The target is a DNA-binding transcriptional regulator of the ArsR family, from Nonomuraea.

Target sequence: MRVLPHPATEDIQLTEVLRALSDPVRLAIVHKLAEQAEMTCSAAGWDLGVHKSTVSHHYRTLREAGVILSKQDGRKIYLSLRWDDLETRFPGVLGSVLSAARASVPSVSAEAPDPRHHSHPTSRP

Starting binder sequence: SPLTPSERHVNFMLENLRFKVRTGEIDEEELLEAIERILERAEELGVSERFFRELLRNLREIAEEFRRRQQ

Structure prediction before any mutation:
């Protein structure tokens, strides 16, 4: 099993994290990973309505920003969220962003209709 | 004492579930799967015993809220 290159925790930059999260598809990927443990690339991208090559670019962007960890095991790539690392560097930021995204943007399926709609914005804790 | 990063992660999962119940975006099967996932994650991450007891209390409250919304 091989871990794909990503920045060391101390090298993660807030602006790069925020830039990586500023896309609706990437934000949806991260939200899925926050709800679940480890997922294959295909499972994480299943209902996003984009091409595999586009999804692959999104994973690289997230990895290079330090948001996700990617492990290659044969032909499969497994994704997980670097939650502990991000919380160590920027306490409270990731959780607040994901909570706000849930309340305001159901744009995971921007290319296709999404039956999940958010009409009840909530204050973040 | 502040929550650990792992406890913050589990707390995010808990609050996400509470939001789905309050907005009606979840059915009973999805609720039970989410509860199981949250408990499994909490055990995997090694959250404190105090946090785990509070987690159980909160999950019970969420399940009760779900049942009230079904009536």
């Amino acid at each position: 099993m091989r871990v794909l290159p990503h920045p060391a925790t101390e090298d993660i930059q807030l602006t790069e994290v925020l830039r990586a999260l500023s896309d609706p598809v990437r934000l949806a990927i991260v939200h899925k990973l926050a709800e679940q443990a480890e997922m294959t690339c295909s499972a994480a991208g299943w209902d996003l309505g984009v091409h595999k090559s586009t999804v692959s670019h999104h994973y690289r962007t997230l990895r290079e920003a330090g948001v996700i960890l990617s492990k290659q095991d044969g032909r499969k790539i497994y994704l997980s969220l670097r939650w502990d690392d991000l919380e160590t560097r920027f306490p409270g930021v990731l959780g607040s962003v994901l909570s706000a995204a849930r309340a305001s943007v159901p744009s995971v399926s921007a290319e296709a209709p999404d039956p999940r709609h958010h009409s009840h914005p909530t204050s973040r804790p | 004492s502040p929550l650990t990063p792992s406890e913050r992660h589990v707390n995010f999962m808990l609050e996400n579930l509470r939001f789905k119940v309050r907005t009606g975006e979840i059915d009973e099967e999805e609720l039970l799967e989410a509860i199981e996932r949250i408990l499994e994650r909490a055990e995997e991450l090694g959250v404190s015993e105090r946090f785990f007891r509070e987690l159980l209390r909160n999950l019970r409250e969420i399940a009760e809220e779900f049942r009230r919304r079904q009536q």

All structures and binding effects described here are computed predictions, not measurements.

## Candidate 1

The binder's Phe19, in helix 1, rests against target Arg102. Would changing phenylalanine 19 to histidine hurt the binder's grip?

Prediction: No, binding should hold steady, and the starting design remains the reference. His19 also lies against Arg102, so either ring seems to serve.

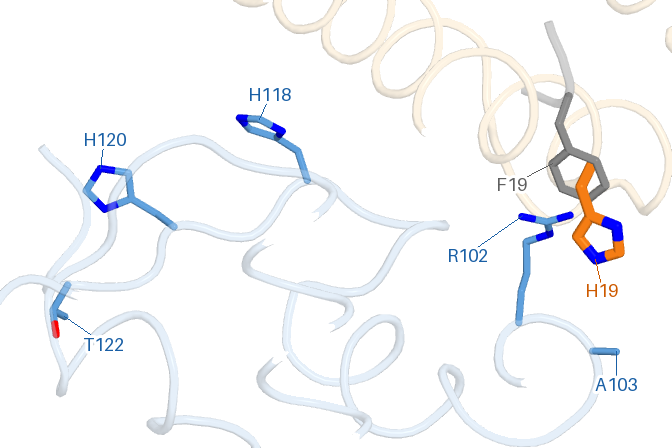
Phenylalanine 19 to histidine, with the old side chain in gray, the new one in orange, and target residues including Arg102 and Ala103 in blue. Only one of the repeated predictions is pictured each time, with dashes for its possible hydrogen bonds; a bond that most other predictions lack is treated as absent in the text.

## Candidate 2

Phe12, in the binder's first helix, nestles among target His31, Ala34, Trp83 and Leu98. Does changing phenylalanine 12 to valine compromise recognition?

Prediction: Yes, severely. No reliable bound structure emerges. Valine is probably too small to fill this largely hydrophobic patch.

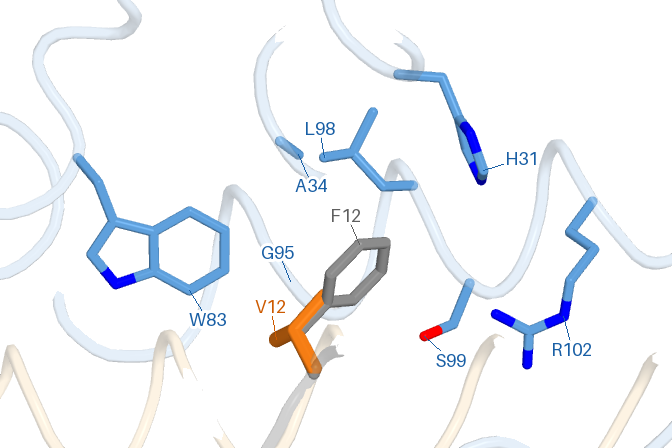
Phenylalanine 12 to valine, laid onto the reference's pose, with target residues including His31, Ala34, Trp83 and Leu98.

## Candidate 3

The binder's Asn16, in helix 1, hydrogen bonds to target Glu35 and Arg102. How does binding compare after changing asparagine 16 to serine?

Prediction: This candidate is expected to bind more tightly and becomes the reference. Ser16 loses the bond to Arg102 but still touches and hydrogen bonds to Glu35, which binder Met13 now also meets. The shorter side chain may let the helix settle more comfortably.

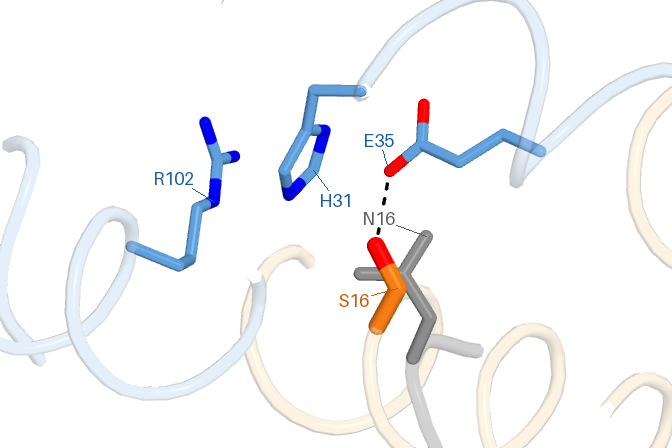
Asparagine 16 to serine, with target His31, Glu35 and Arg102.

## Candidate 4

Pro5, at the start of binder helix 1, touches target Asp84 and Glu87, and its backbone hydrogen bonds to target Trp83. Were the binder to carry proline 5 to leucine, how would it fare?

Prediction: Likely far worse than the reference. Its placement on the target becomes uncertain. Proline's rigid ring may shape this end of the helix in a way leucine cannot.

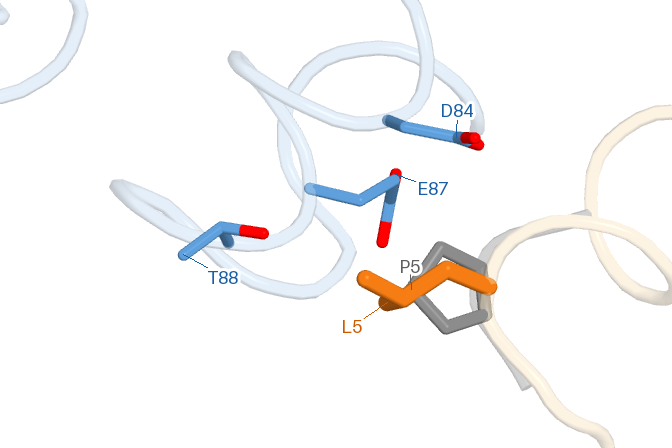
Proline 5 to leucine, with target Asp84, Glu87 and Thr88.

## Candidate 5

The binder's His9, in helix 1, leans on target Trp83 and hydrogen bonds to the backbone of target Ala34. Suppose histidine 9 to methionine were introduced. What would happen to binding?

Prediction: It would probably weaken sharply. No convincing complex is modelled, perhaps because methionine's side chain cannot donate that hydrogen bond and has no ring to set against Trp83.

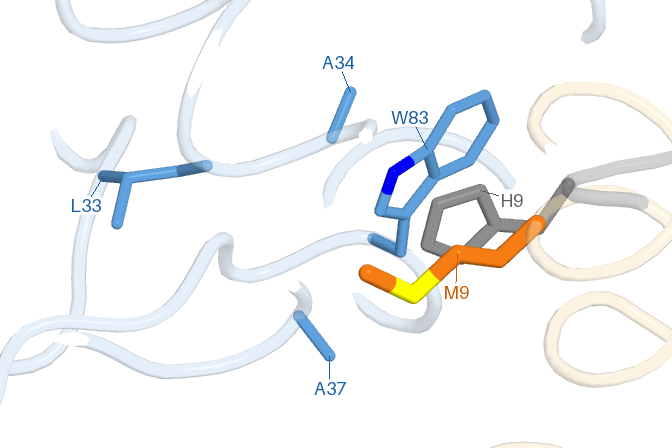
Histidine 9 to methionine, with target Leu33, Ala34, Ala37 and Trp83.

## Candidate 6

Ser6, early in binder helix 1, hydrogen bonds to target Asp84. Would changing serine 6 to threonine loosen the binder's hold?

Prediction: No, binding should stay about level, and the change is not kept. Thr6 preserves the hydroxyl bond and adds a backbone hydrogen bond to Asp84. The binder shifts, and its Arg41 trades contact with target Ala37 for a salt bridge to Asp84. Gains and losses may cancel.

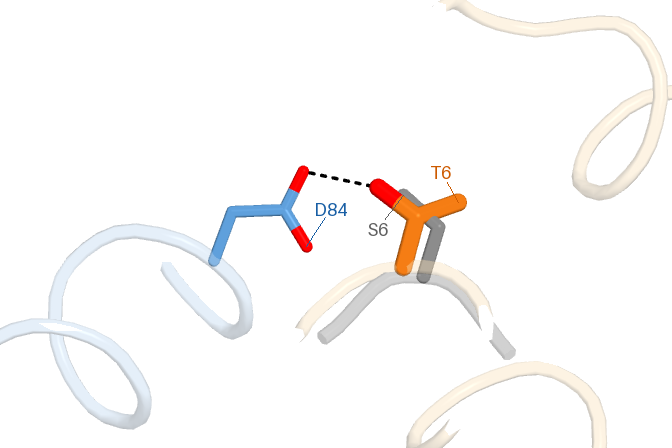
Serine 6 to threonine, beside target Asp84.

## Candidate 7

The binder's Thr23, late in helix 1, has no lasting contact with the target. Does changing threonine 23 to arginine compromise recognition?

Prediction: No, recognition should be largely unaffected, and the reference stands. Arg23 finds no steady partner either, which may explain the tolerance, although the binder shifts and its Met13 leaves target Glu35.

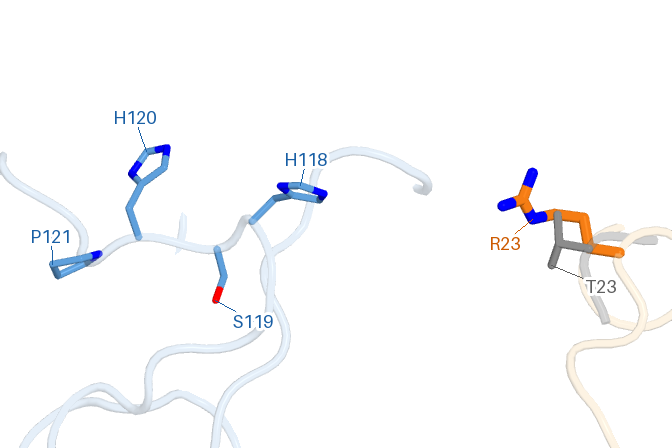
Threonine 23 to arginine, with target His118, Ser119, His120 and Pro121.

## Candidate 8

Ile26 sits in a binder loop, without steady target contact. How does a candidate with isoleucine 26 to glutamine compare with the reference?

Prediction: It is expected to bind more weakly. Gln26 also stays clear, and binder Arg37 gains a hydrogen bond to the backbone of target Glu35, so the contacts do not explain the decline. Isoleucine might support the binder's own fold.

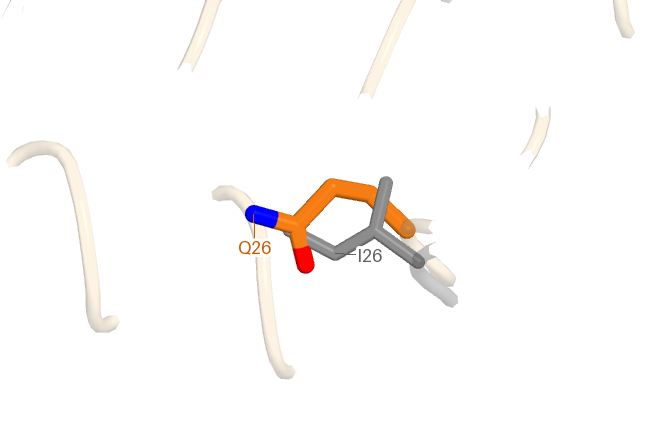
Isoleucine 26 to glutamine, with no target residue close enough to draw.

## Candidate 9

The binder's His9 links the backbone of target Ala34 with target Trp83. Were the binder to carry histidine 9 to serine, how would it fare?

Prediction: Likely much worse than the reference, with no dependable binding position. Serine can hydrogen bond but is probably too short. Taken with methionine, this suggests that neither polarity nor bulk alone suffices.

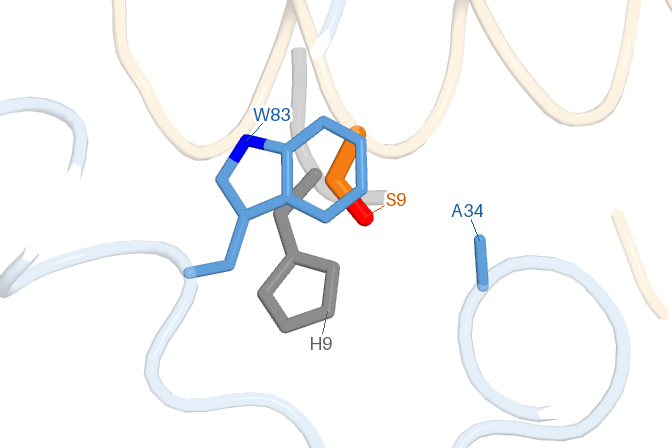
Histidine 9 to serine, with target Ala34 and Trp83.

## Candidate 10

Arg8, in binder helix 1, forms a salt bridge with target Glu87. Suppose arginine 8 to lysine were introduced. What would happen to binding?

Prediction: It would likely improve, and this candidate becomes the reference. Lys8 keeps the salt bridge and also lies against Glu87. Its slimmer tip may allow a closer fit with the same charge.

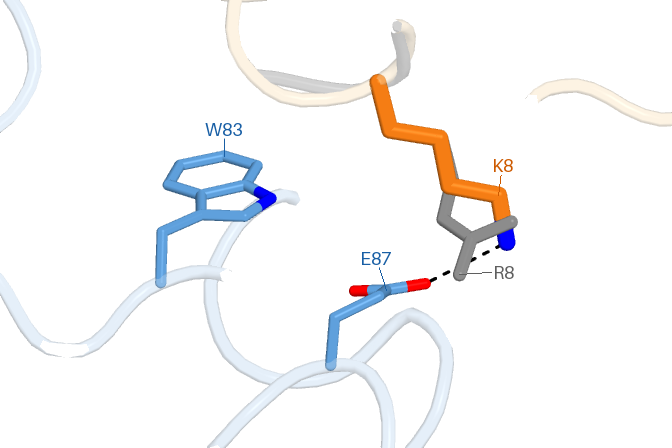
Arginine 8 to lysine, with target Trp83 and Glu87.

## Candidate 11

The binder's Lys20, in helix 1, makes a salt bridge to target Glu35. Would changing lysine 20 to tyrosine hurt the binder's grip?

Prediction: Yes, binding is expected to weaken greatly, and no trustworthy arrangement is found. A neutral, bulky ring cannot replace the charge pairing, which probably helps anchor this end of the helix.

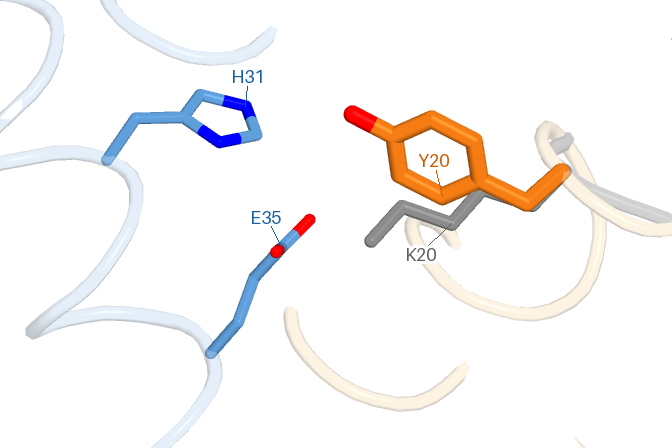
Lysine 20 to tyrosine, laid onto the reference's pose, with target His31 and Glu35.

## Candidate 12

Leu45, in binder helix 2, makes no consistent target contact. Does changing leucine 45 to lysine compromise recognition?

Prediction: No, recognition should improve, and the change joins the reference. Lys45 forms a salt bridge with target Asp84. A long, positive side chain plausibly gives helix 2 its own hold on this acidic patch.

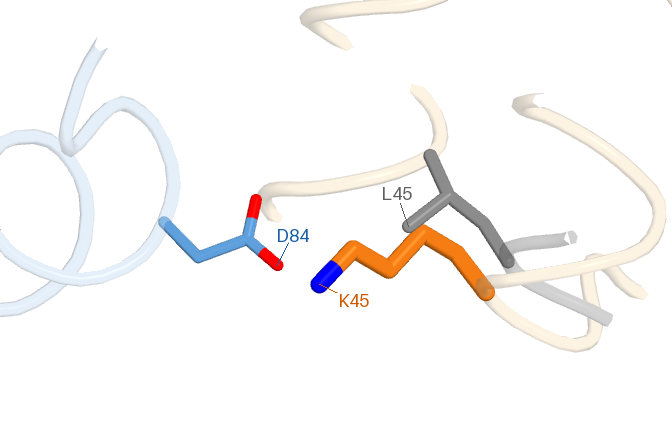
Leucine 45 to lysine, beside target Asp84.

## Candidate 13

The binder's Pro5 meets target Trp83, Asp84 and Glu87. How does binding compare after changing proline 5 to arginine?

Prediction: Modelled binding is far weaker than the reference's. Arg5 retains those contacts and adds packing and a hydrogen bond with target Thr88, while the binder shifts. The contacts alone do not explain the drop; losing proline's compact rigidity may be the cost.

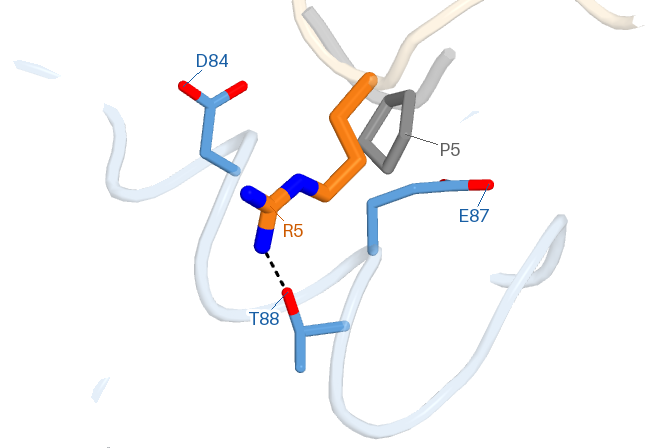
Proline 5 to arginine, with target Asp84, Glu87 and Thr88.

## Candidate 14

The binder's Phe12 occupies the patch formed by target His31, Ala34, Trp83 and Leu98. Were the binder to carry phenylalanine 12 to histidine, how would it fare?

Prediction: Likely far worse than the reference. The complex is no longer well defined. Histidine is aromatic but smaller and more polar, so this result and valine's suggest a need for both size and hydrophobicity.

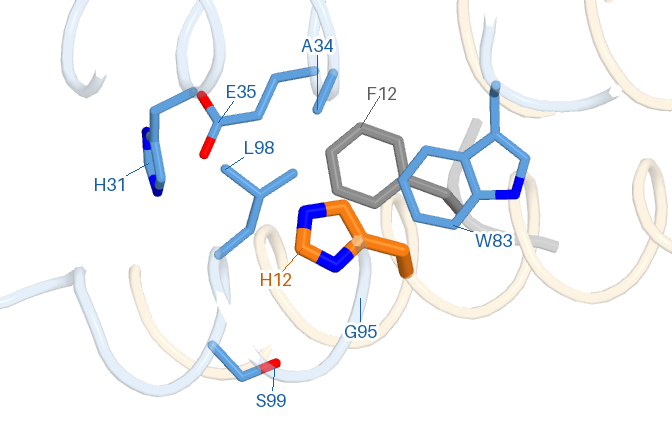
Phenylalanine 12 to histidine, with target residues including His31, Ala34, Trp83 and Leu98.

## Candidate 15

Glu25, in a binder loop, has no regular partner on the target. Suppose glutamate 25 to alanine were introduced. What would happen to binding?

Prediction: Probably very little, so the reference stays. The binder's position shifts, but Ala25 likewise makes no stable contact, suggesting that this charge matters little.

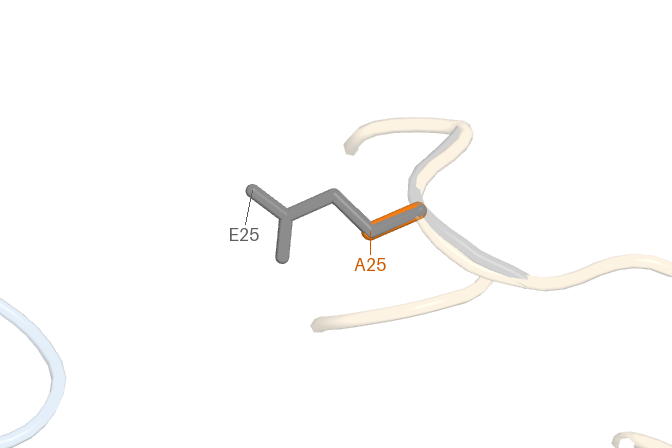
Glutamate 25 to alanine, with the old binder laid onto the new pose and no target residue near enough to draw.

## Candidate 16

The binder's Pro5 rests on target Asp84 and Glu87, with its backbone bonded to target Trp83. Would changing proline 5 to histidine loosen the binder's hold?

Prediction: Yes, binding should weaken, though less drastically than with leucine or arginine. His5 keeps these contacts and also touches and hydrogen bonds to target Thr88. Again, added contacts seem not to make up for proline's backbone constraint.

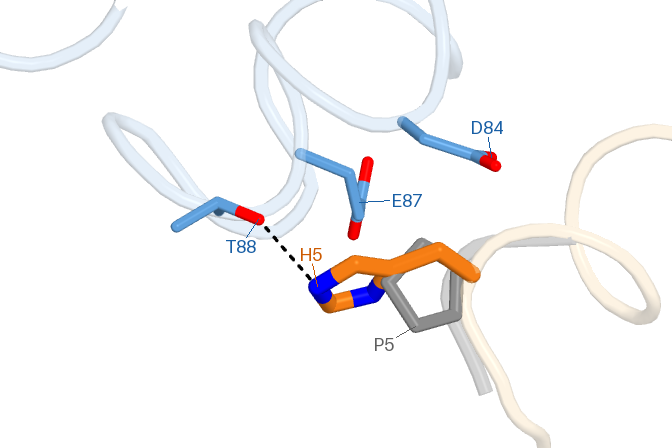
Proline 5 to histidine, with target Asp84, Glu87 and Thr88.

## Candidate 17

The binder's Phe19 lies against target Arg102, while its Glu40, in helix 2, has no steady target contact. How does a candidate combining phenylalanine 19 to leucine and glutamate 40 to alanine compare?

Prediction: It is expected to bind more tightly, and both changes enter the reference. Leu19 still meets Arg102, and Ala40 gains no partner. Leucine may suit arginine's hydrocarbon stem and alanine may steady the helix, but neither change can be credited alone.

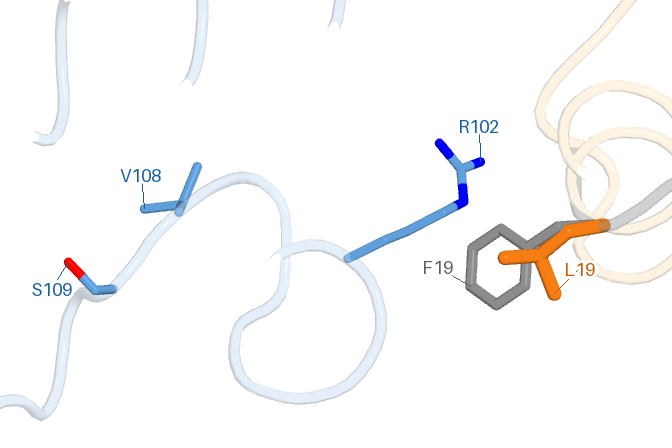
Phenylalanine 19 to leucine, with target Arg102, Val108 and Ser109.

## Candidate 18

Arg41, in binder helix 2, only grazes target Ala37. Were the binder to carry arginine 41 to tyrosine, how would it fare?

Prediction: Likely better than the reference, and the change is kept. Tyr41 settles against Ala37, in a target loop. A broad ring probably covers that small nonpolar side chain better than charged arginine does.

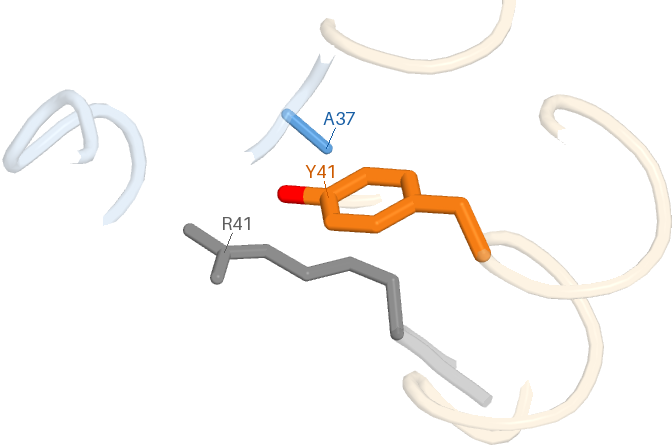
Arginine 41 to tyrosine, beside target Ala37.

## What does this target want from a binder?

Candidate 18 is the best design overall, with a confidently modelled interface and predicted binding far better than the start's. It carries arginine 8 to lysine, asparagine 16 to serine, phenylalanine 19 to leucine, glutamate 40 to alanine, arginine 41 to tyrosine and leucine 45 to lysine.

Final binder sequence: SPLTPSEKHVNFMLESLRLKVRTGEIDEEELLEAIERILAYAEEKGVSERFFRELLRNLREIAEEFRRRQQ

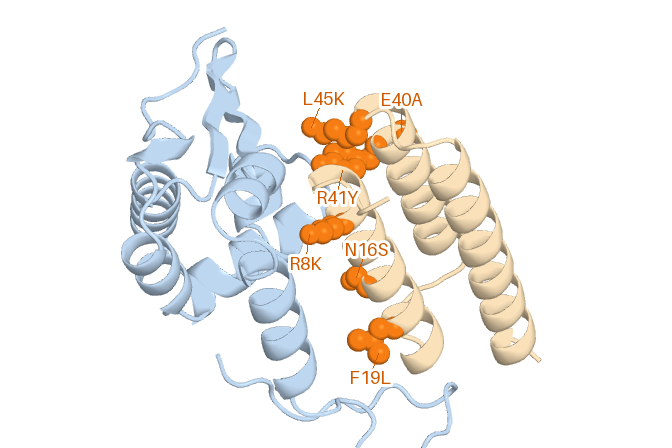
The final complex, with the target in pale blue, the binder in pale orange and side chains that differ from the start as orange spheres.

The predictions favor an interface carried by binder helix 1: rigid Pro5 beside target Trp83, a hydrogen-bonding His9 ring reaching the backbone of target Ala34, and large, hydrophobic Phe12 against target Ala34, Trp83 and Leu98.

Around that core, they favor positive side chains facing the target's acids, with binder Lys8, Lys20 and Lys45 paired to target Glu87, Glu35 and Asp84, respectively. Small hydroxyl side chains suit binder positions 6 and 16, and a tyrosine ring at 41 suits target Ala37. Binder position 19 tolerates different side chains against target Arg102, with leucine favored in combination with binder Ala40. The changes at binder positions 23 and 25 make little predicted difference.

The predictions argue against replacing the binder's Pro5 or His9, making Phe12 smaller or more polar, trading Lys20 for a neutral ring, or making Ile26 polar even though it lies outside the interface.